Designing a nanobody against a VapC family toxin

The target is a type II toxin-antitoxin system VapC family toxin from Gammaproteobacteria: MTKVFLLDTHTFLWMVSDDVRLKAAEKHIMNAEQLYLSMASWWEIAIKINIGKSSYDYAELLTIAKKMHLDFLPITPQHGQTLLTLPFIHRDPFDRMLVAQAISEQIPLLTHDQTLTSYSSFVILF

The starting nanobody, numbered sequentially along its chain: QVQLVESGGGLVQAEGSLRLSCLVSGDTKNALHLGWYRQAPGKQREFVARINIVDRADYADSVRGRFTISKDNSKKTLYLQMGSLQPEDTAVYYCRLSFWRSYWGQGTQVTVSS

This is the structural model for those sequences.
Amino acid sequence: MTKVFLLDTHTFLWMVSDDVRLKAAEKHIMNAEQLYLSMASWWEIAIKINIGKSSYDYAELLTIAKKMHLDFLPITPQHGQTLLTLPFIHRDPFDRMLVAQAISEQIPLLTHDQTLTSYSSFVILF
Amino acid sequence: QVQLVESGGGLVQAEGSLRLSCLVSGDTKNALHLGWYRQAPGKQREFVARINIVDRADYADSVRGRFTISKDNSKKTLYLQMGSLQPEDTAVYYCRLSFWRSYWGQGTQVTVSS
């Protein structure tokens, strides 16, 4: 059975740093055929680097993402339409776009953030 | 499938040096991190050093400045150069490859005598 996941921003960064918190996600990740990283996550990372809230090197992260064979998931108008249907559970615009993309593309979103599980069954908590 | 085989362990006197090797075989296209861990008798396995796919290295504080991790991609081999060895460095040393899942070697014994 083909397995595809959309990563949230923290999950991607934990993969980069080999963070112990990924252990709970191993059962999902080890059988995945494809992992996506949203352009929303990428923009969030770039913004945090630019404003000094992240110490990651942008060029290094891009090289790592390419070597991980991640596909970047672009944002489309359909994702925007789906976003309009989401309740206001919280206000993080990047997370809300990730949920909208997961619903619209029918790709499970893999996250450690329990708050996101209230949005959709496409959100998979680890 | 990935296999990891450690070598280079042995008995060494305090302040001595050893170089550990880990031969990596199989499909490693998804490998992101290569590293060394160690486990002394009666203790939990602990992190020693790791090197990522862009050659950035990270070390446990207890070995920083004494140990150096490196890799040779053409030989598919991970190395740990261990210097200024102390009896507290006595342990079984394990090679680890991780990304999608963790792969471990069987370990190589390092014994540092005083």
């Amino acid at each position: 059975m083909t397995k595809v996941f959309l990563l949230d921003t923290h999950t991607f960064l934990w993969m980069v740093s080999d963070d112990v918190r990924l252990k709970a996600a191993e059962k999902h990740i080890m059988n995945a055929e494809q992992l996506y990283l949203s352009m929303a996550s990428w923009w969030e990372i770039a913004i945090k680097i630019n404003i000094g809230k992240s110490s990651y090197d942008y060029a290094e992260l891009l090289t790592i993402a390419k070597k991980m064979h991640l596909d970047f998931l672009p944002i489309t108008p359909q994702h925007g339409q789906t976003l309009l249907t989401l309740p206001f559970i919280h206000r993080d615009p990047f997370d809300r776009m990730l949920v909208a993309q997961a619903i619209s593309e029918q790709i499970p979103l893999l996250t450690h953030d329990q708050t996101l599980t209230s949005y959709s069954s496409f959100v998979i908590l680890f | 499938q990935v296999q990891l085989v450690e070598s280079g362990g042995g008995l060494v006197q305090a302040e001595g040096s050893l170089r550990l090797s880990c031969l990596v075989s199989g499909d490693t296209k998804n490998a992101l991190h290569l590293g060394w861990y160690r486990q002394a008798p009666g203790k939990q396995r602990e992190f020693v050093a790791r090197i990522n796919i862009v050659d950035r290295a990270d070390y446990a504080d207890s070995v920083r400045g004494r140990f150096t991790i490196s890799k040779d991609n053409s030989k598919k081999t991970l190395y740990l150069q261990m210097g200024s060895l102390q009896p507290e460095d006595t342990a079984v040393y394990y090679c680890r490859l991780s990304f999608w899942r963790s792969y471990w070697g069987q370990g190589t014994q390092v014994t540092v005598s005083s």

All structures and outcomes here are computed predictions, untested by experiment.

1. In this round, if the binder carried K29->R + F99->Y, would its binding get stronger? Result: Yes, it is predicted to strengthen, and this design becomes the incumbent. In CDR3, F99 lay against target M15 and M68; Y99 stays against M68 and hydrogen-bonds to its backbone, as an added hydroxyl allows. In CDR1, R29 grazes target H69, where K29 had no steady contact. Binder S102 also gains hydrogen bonds to target E26. The new tyrosine bond may help, but neither replacement is tested alone.

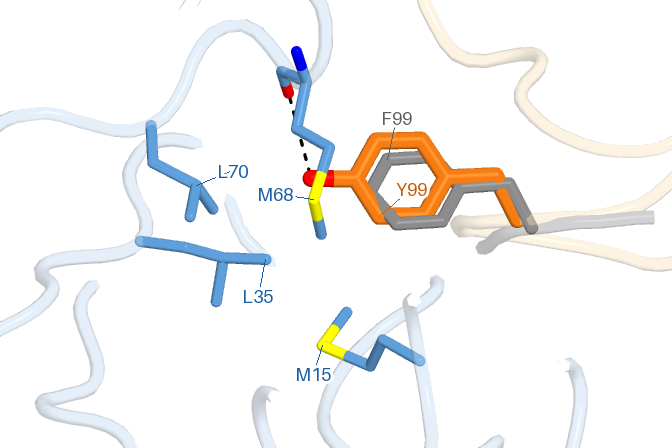
F99->Y near target M15, L35, M68 and L70, with the old side chain gray, the new one orange and target residues blue. Each close-up shows one of several predicted models, with close polar atoms joined by dashes; the text goes by what most predictions agree on, which may be fewer bonds.

2. Does R56->N + Y99->M improve recognition of the target? Result: No, predicted recognition worsens, and the incumbent stays. In CDR2, the salt bridge from R56 to target E60 gives way to a hydrogen bond from neutral N56. M99 has no steady contact where Y99 held target M68, and contacts with target D18, E26 and M30 are lost elsewhere. Either replacement could be responsible.

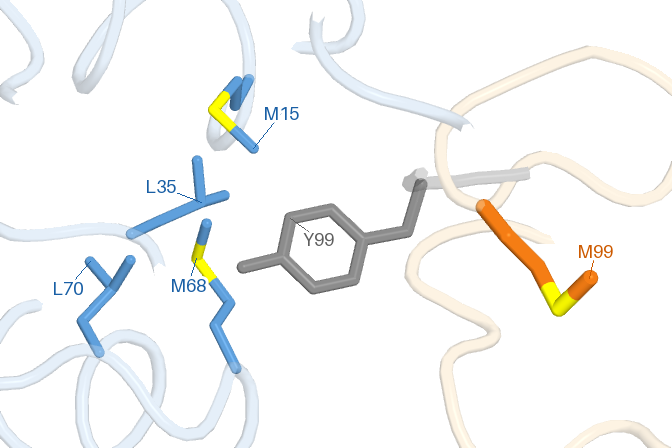
Y99->M near target M15, L35, M68 and L70.

3. Could N30->Y boost binding? Result: Yes, a boost is expected, and Y30 is carried forward. N30 in CDR1 had no steady partner, whereas the larger aromatic side chain rests against H69 in a target loop. Binder W100 also gains hydrogen bonds to the backbone of target I29 and A32 and contact with Q34, although binder S102 loses its backbone bond to target E26. The benefit may therefore be partly local and partly a better seating of CDR3.

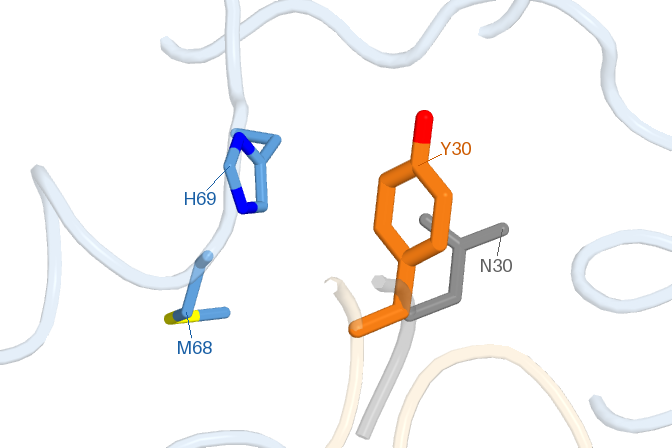
N30->Y beside target M68 and H69.

4. Would Y30->D make this a weaker binder? Result: Yes, far weaker in the prediction, so Y30 stays. D30 hydrogen-bonds to target H69 instead of lying against it, and binder R50 gains a bond to the backbone of target S17. However, binder R29, L32 and Y99 lose contacts with target H69, I64 and M15, respectively. A small charged group seems a poor substitute for the ring's broad surface, even with new hydrogen bonds.

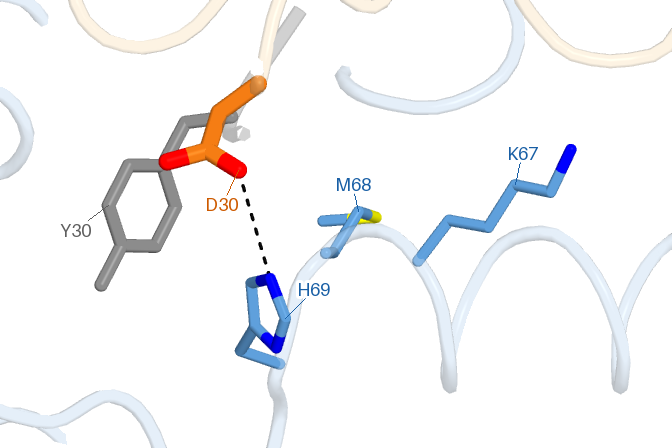
Y30->D beside target K67, M68 and H69.

5. Does Y30->T + R101->I improve binding, or is it a liability? Result: It is a predicted liability, and the incumbent stands. T30 makes no steady contact in place of the ring on target H69. In CDR3, I101 still touches target M30 but cannot supply the arginine's hydrogen bond to its backbone. Binder W100 also loses its bond to target A32 and its contact with Q34. The two replacements cannot be judged separately.

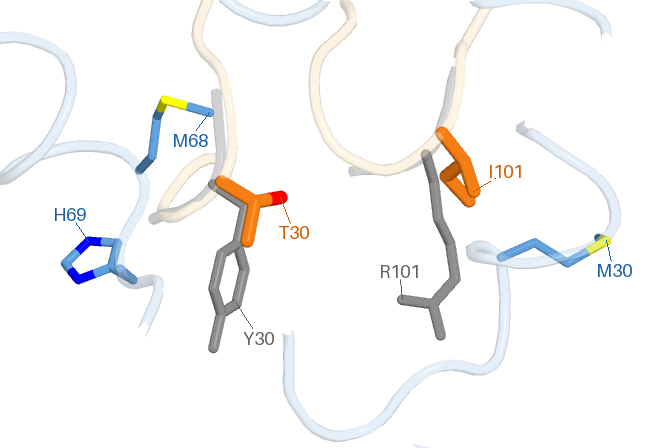
Y30->T + R101->I with target M30, M68 and H69.

6. Is binding lost with W100->L? Result: Yes, predicted binding declines sharply, and W100 stays. This CDR3 tryptophan lies against target I29, A32, Q34 and L35, between a helix and a strand, and hydrogen-bonds to the backbone of I29 and A32. With leucine, the binder cannot be placed reliably on the target. A smaller side chain with no hydrogen-bond donor is apparently not enough.

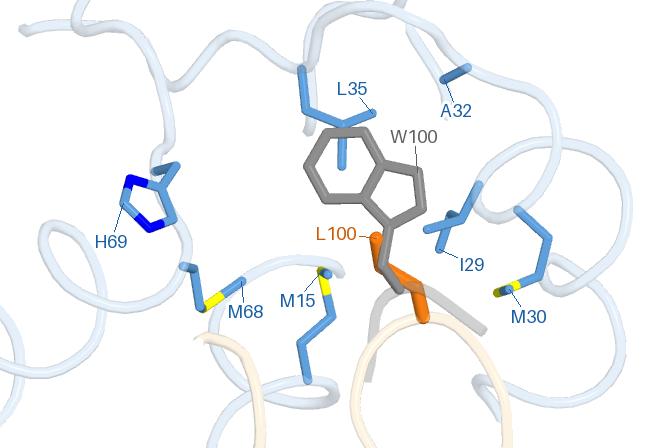
W100->L amid target residues including I29, M30, A32 and L35.

7. If the binder carried W100->Y, would binding get stronger? Result: No, it is predicted to weaken greatly, leaving the incumbent in place. Y100 touches target I29 and M30, but lacks tryptophan's backbone hydrogen bonds and its contacts with A32, Q34 and L35. Binder R29 also loses its bond to target H69. Tyrosine is aromatic and can donate a hydrogen bond, so the size and geometry of tryptophan's double ring probably matter.

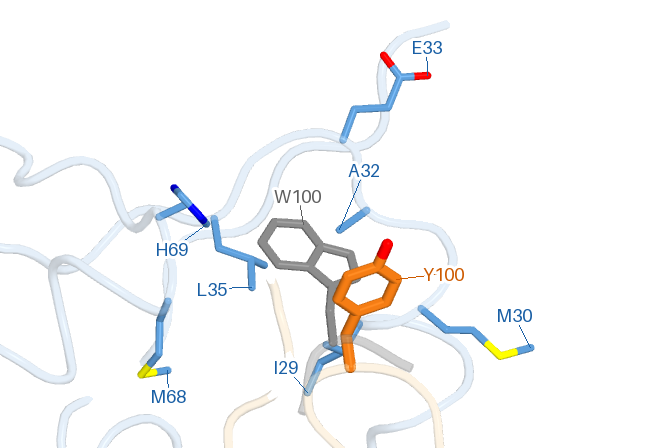
W100->Y amid target residues including I29, M30, A32 and L35.

8. Does W100->F + S102->T confer better recognition? Result: No, computed recognition is far worse, and neither replacement is kept. No dependable binding arrangement emerges to compare with W100's contacts or the bond from S102 to target E26. Phenylalanine lacks tryptophan's second ring and NH group, making it the likelier cause given rounds 6 and 7, though this pair cannot establish that.

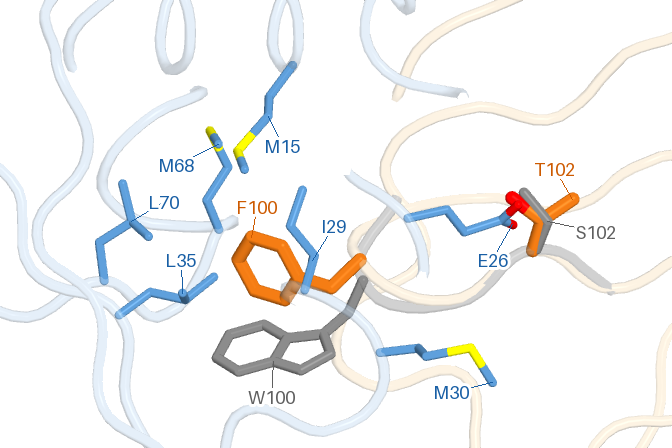
W100->F + S102->T, laid onto the earlier design's pose, near target residues including E26, I29, M30 and L35.

9. Could N52->R + W100->P strengthen binding? Result: No, a large reduction is expected, and the incumbent holds. N52 in CDR2 only brushed target I64, and the variant's position on the target is too uncertain to show what arginine does there. Proline removes the tryptophan ring and constrains the CDR3 backbone, which could suffice to explain the loss.

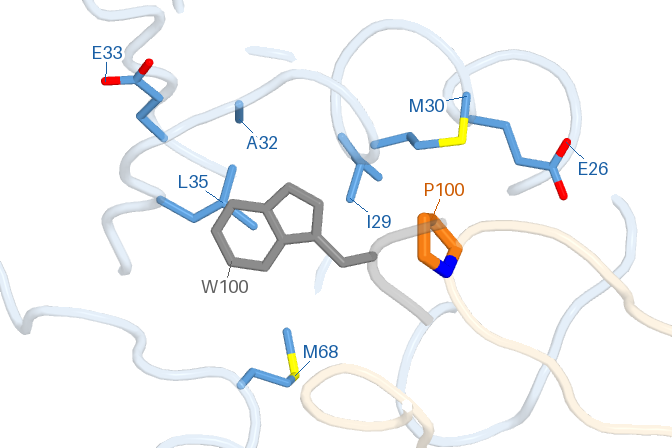
W100->P near target residues including I29, M30, A32 and L35.

10. Would H33->K weaken the binder? Result: Yes, it is predicted to be much weaker, so H33 remains. This CDR1 histidine hydrogen-bonds to the backbone of target M15 and V16 and nestles against S17 and D18, where a helix gives way to a loop. Lysine might seem a good partner for acidic D18, yet it yields no reliable model of the complex. The site probably needs the compact ring's hydrogen-bonding geometry more than added positive charge.

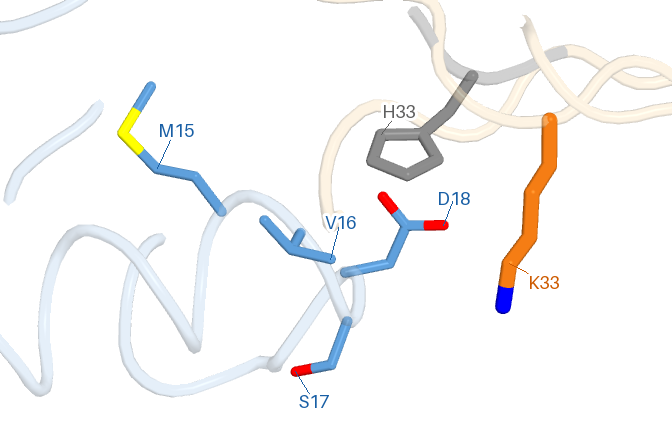
H33->K beside target M15, V16, S17 and D18.

11. Is Y99->I an improvement or a liability? Result: It is predicted to be a serious liability, and Y99 stays. In the incumbent, tyrosine lies against target M15 and M68 and bonds to the M68 backbone. With isoleucine, the binder finds no convincing placement. Alongside phenylalanine's earlier contacts and methionine's lack of them, this suggests that the site favors an aromatic ring over hydrophobicity alone.

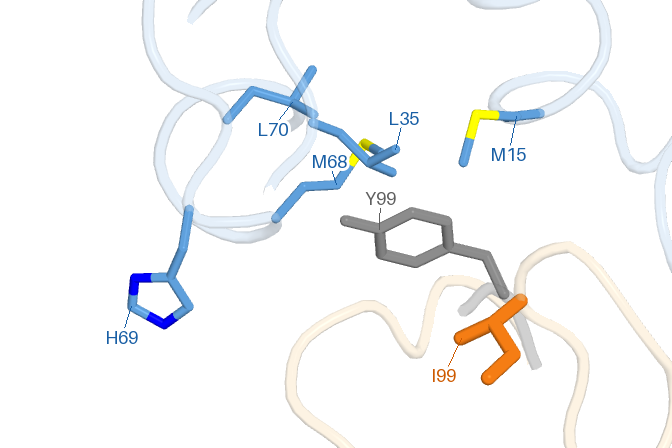
Y99->I near target residues including M15, L35 and M68.

12. Is binding lost with R29->K + S102->T? Result: No, the prediction shows a gain, and this becomes the incumbent. The restored K29 keeps the backbone hydrogen bond to target H69 and also lies against that residue. In CDR3, T102 retains a hydroxyl and the bond to target E26. The added contact may help, but the credit cannot be divided. Evidently the gain in round 1 does not make arginine essential.

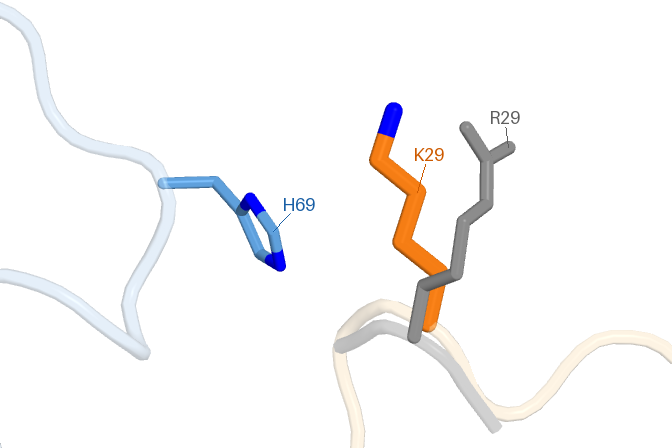
R29->K beside target H69.

13. If the binder carried L34->Y, would binding get stronger? Result: Yes, it is predicted to, and Y34 joins the incumbent. Neither side chain at this CDR1 position steadily touches the target, so the contacts do not explain the gain. Tyrosine might support the loop carrying its neighbor H33, but that is conjecture.

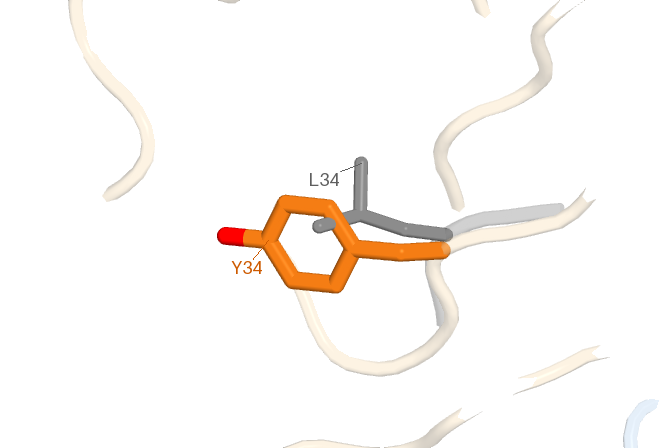
L34->Y, with no target residue close enough to be drawn.

14. Does R101->F improve recognition? Result: Yes, predicted recognition improves, and F101 is kept. Arginine both touched target M30 and hydrogen-bonded to its backbone, while phenylalanine only touches it. An aromatic face against this helical methionine plausibly outweighs the lost bond. Isoleucine also touched M30 in round 5, but the accompanying loss of binder Y30 prevents a fair comparison.

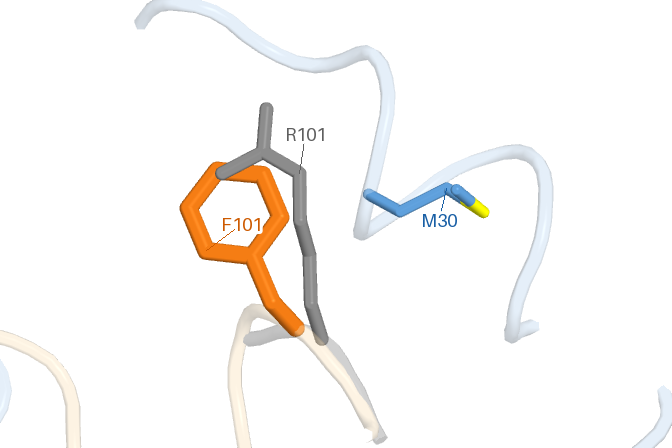
R101->F beside target M30.

15. Could L32->V boost binding? Result: No, binding is expected to fall, so L32 stays. Both side chains at this CDR1 position touch target M68. Binder V54 gains contact with target T63, but binder H33 loses its bond to the backbone of target D18, and binder R56 no longer lies snugly against target E60. The shorter valine may shift how the binder sits.

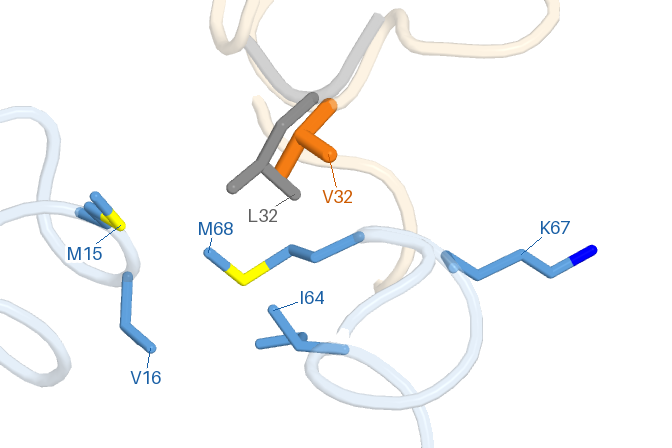
L32->V near target residues including I64, K67 and M68.

16. Would K29->E make this a weaker binder? Result: Yes, weaker as modelled, and K29 is retained. Glutamate keeps both the backbone bond to target H69 and the contact against it, so the contacts offer no explanation. The reversal of charge is a possible cause.

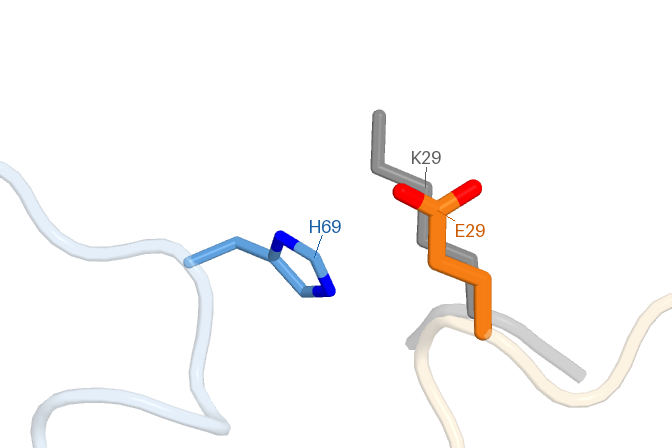
K29->E beside target H69.

The best design overall comes from round 14 and carries N30->Y + L34->Y + F99->Y + R101->F + S102->T. It is predicted to bind far better than the starting nanobody, with a confidently modelled interface.

Its sequence is: QVQLVESGGGLVQAEGSLRLSCLVSGDTKYALHYGWYRQAPGKQREFVARINIVDRADYADSVRGRFTISKDNSKKTLYLQMGSLQPEDTAVYYCRLSYWFTYWGQGTQVTVSS

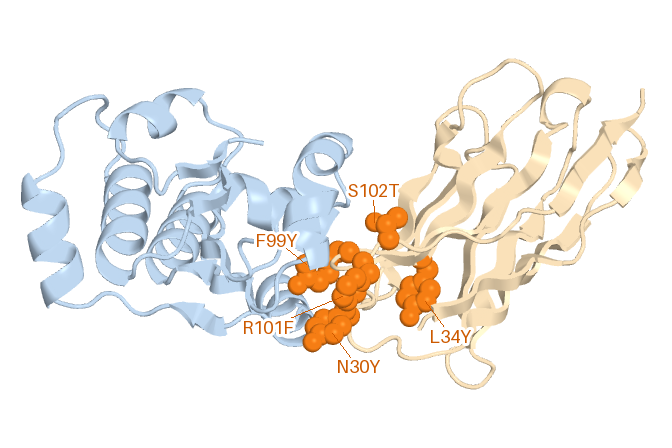
The whole final complex, with the target pale blue, the binder pale orange and side chains that differ from the start shown as orange spheres.

For this target, the predictions favor a binder with well-fitted rings. The clearest needs are W100 against target I29, A32, Q34 and L35; H33 against the target backbone from M15 to D18; Y99 against target M15 and M68; and Y30 against target H69. They also favor F101 on target M30, the longer L32 over valine on target M68, and Y34 for reasons the contacts leave open.

Around these, the modelled interface pairs binder R50 and R96 with target D18, R56 with target E60, and the T102 hydroxyl with target E26, while binder I53 and V54 cover the target helix at E60, I64 and K67. None of these is tested alone. The predictions argue against replacing W100 even with another aromatic residue, and against lysine at binder position 33, aliphatic side chains at 99, small polar ones at 30 and an acidic one at 29.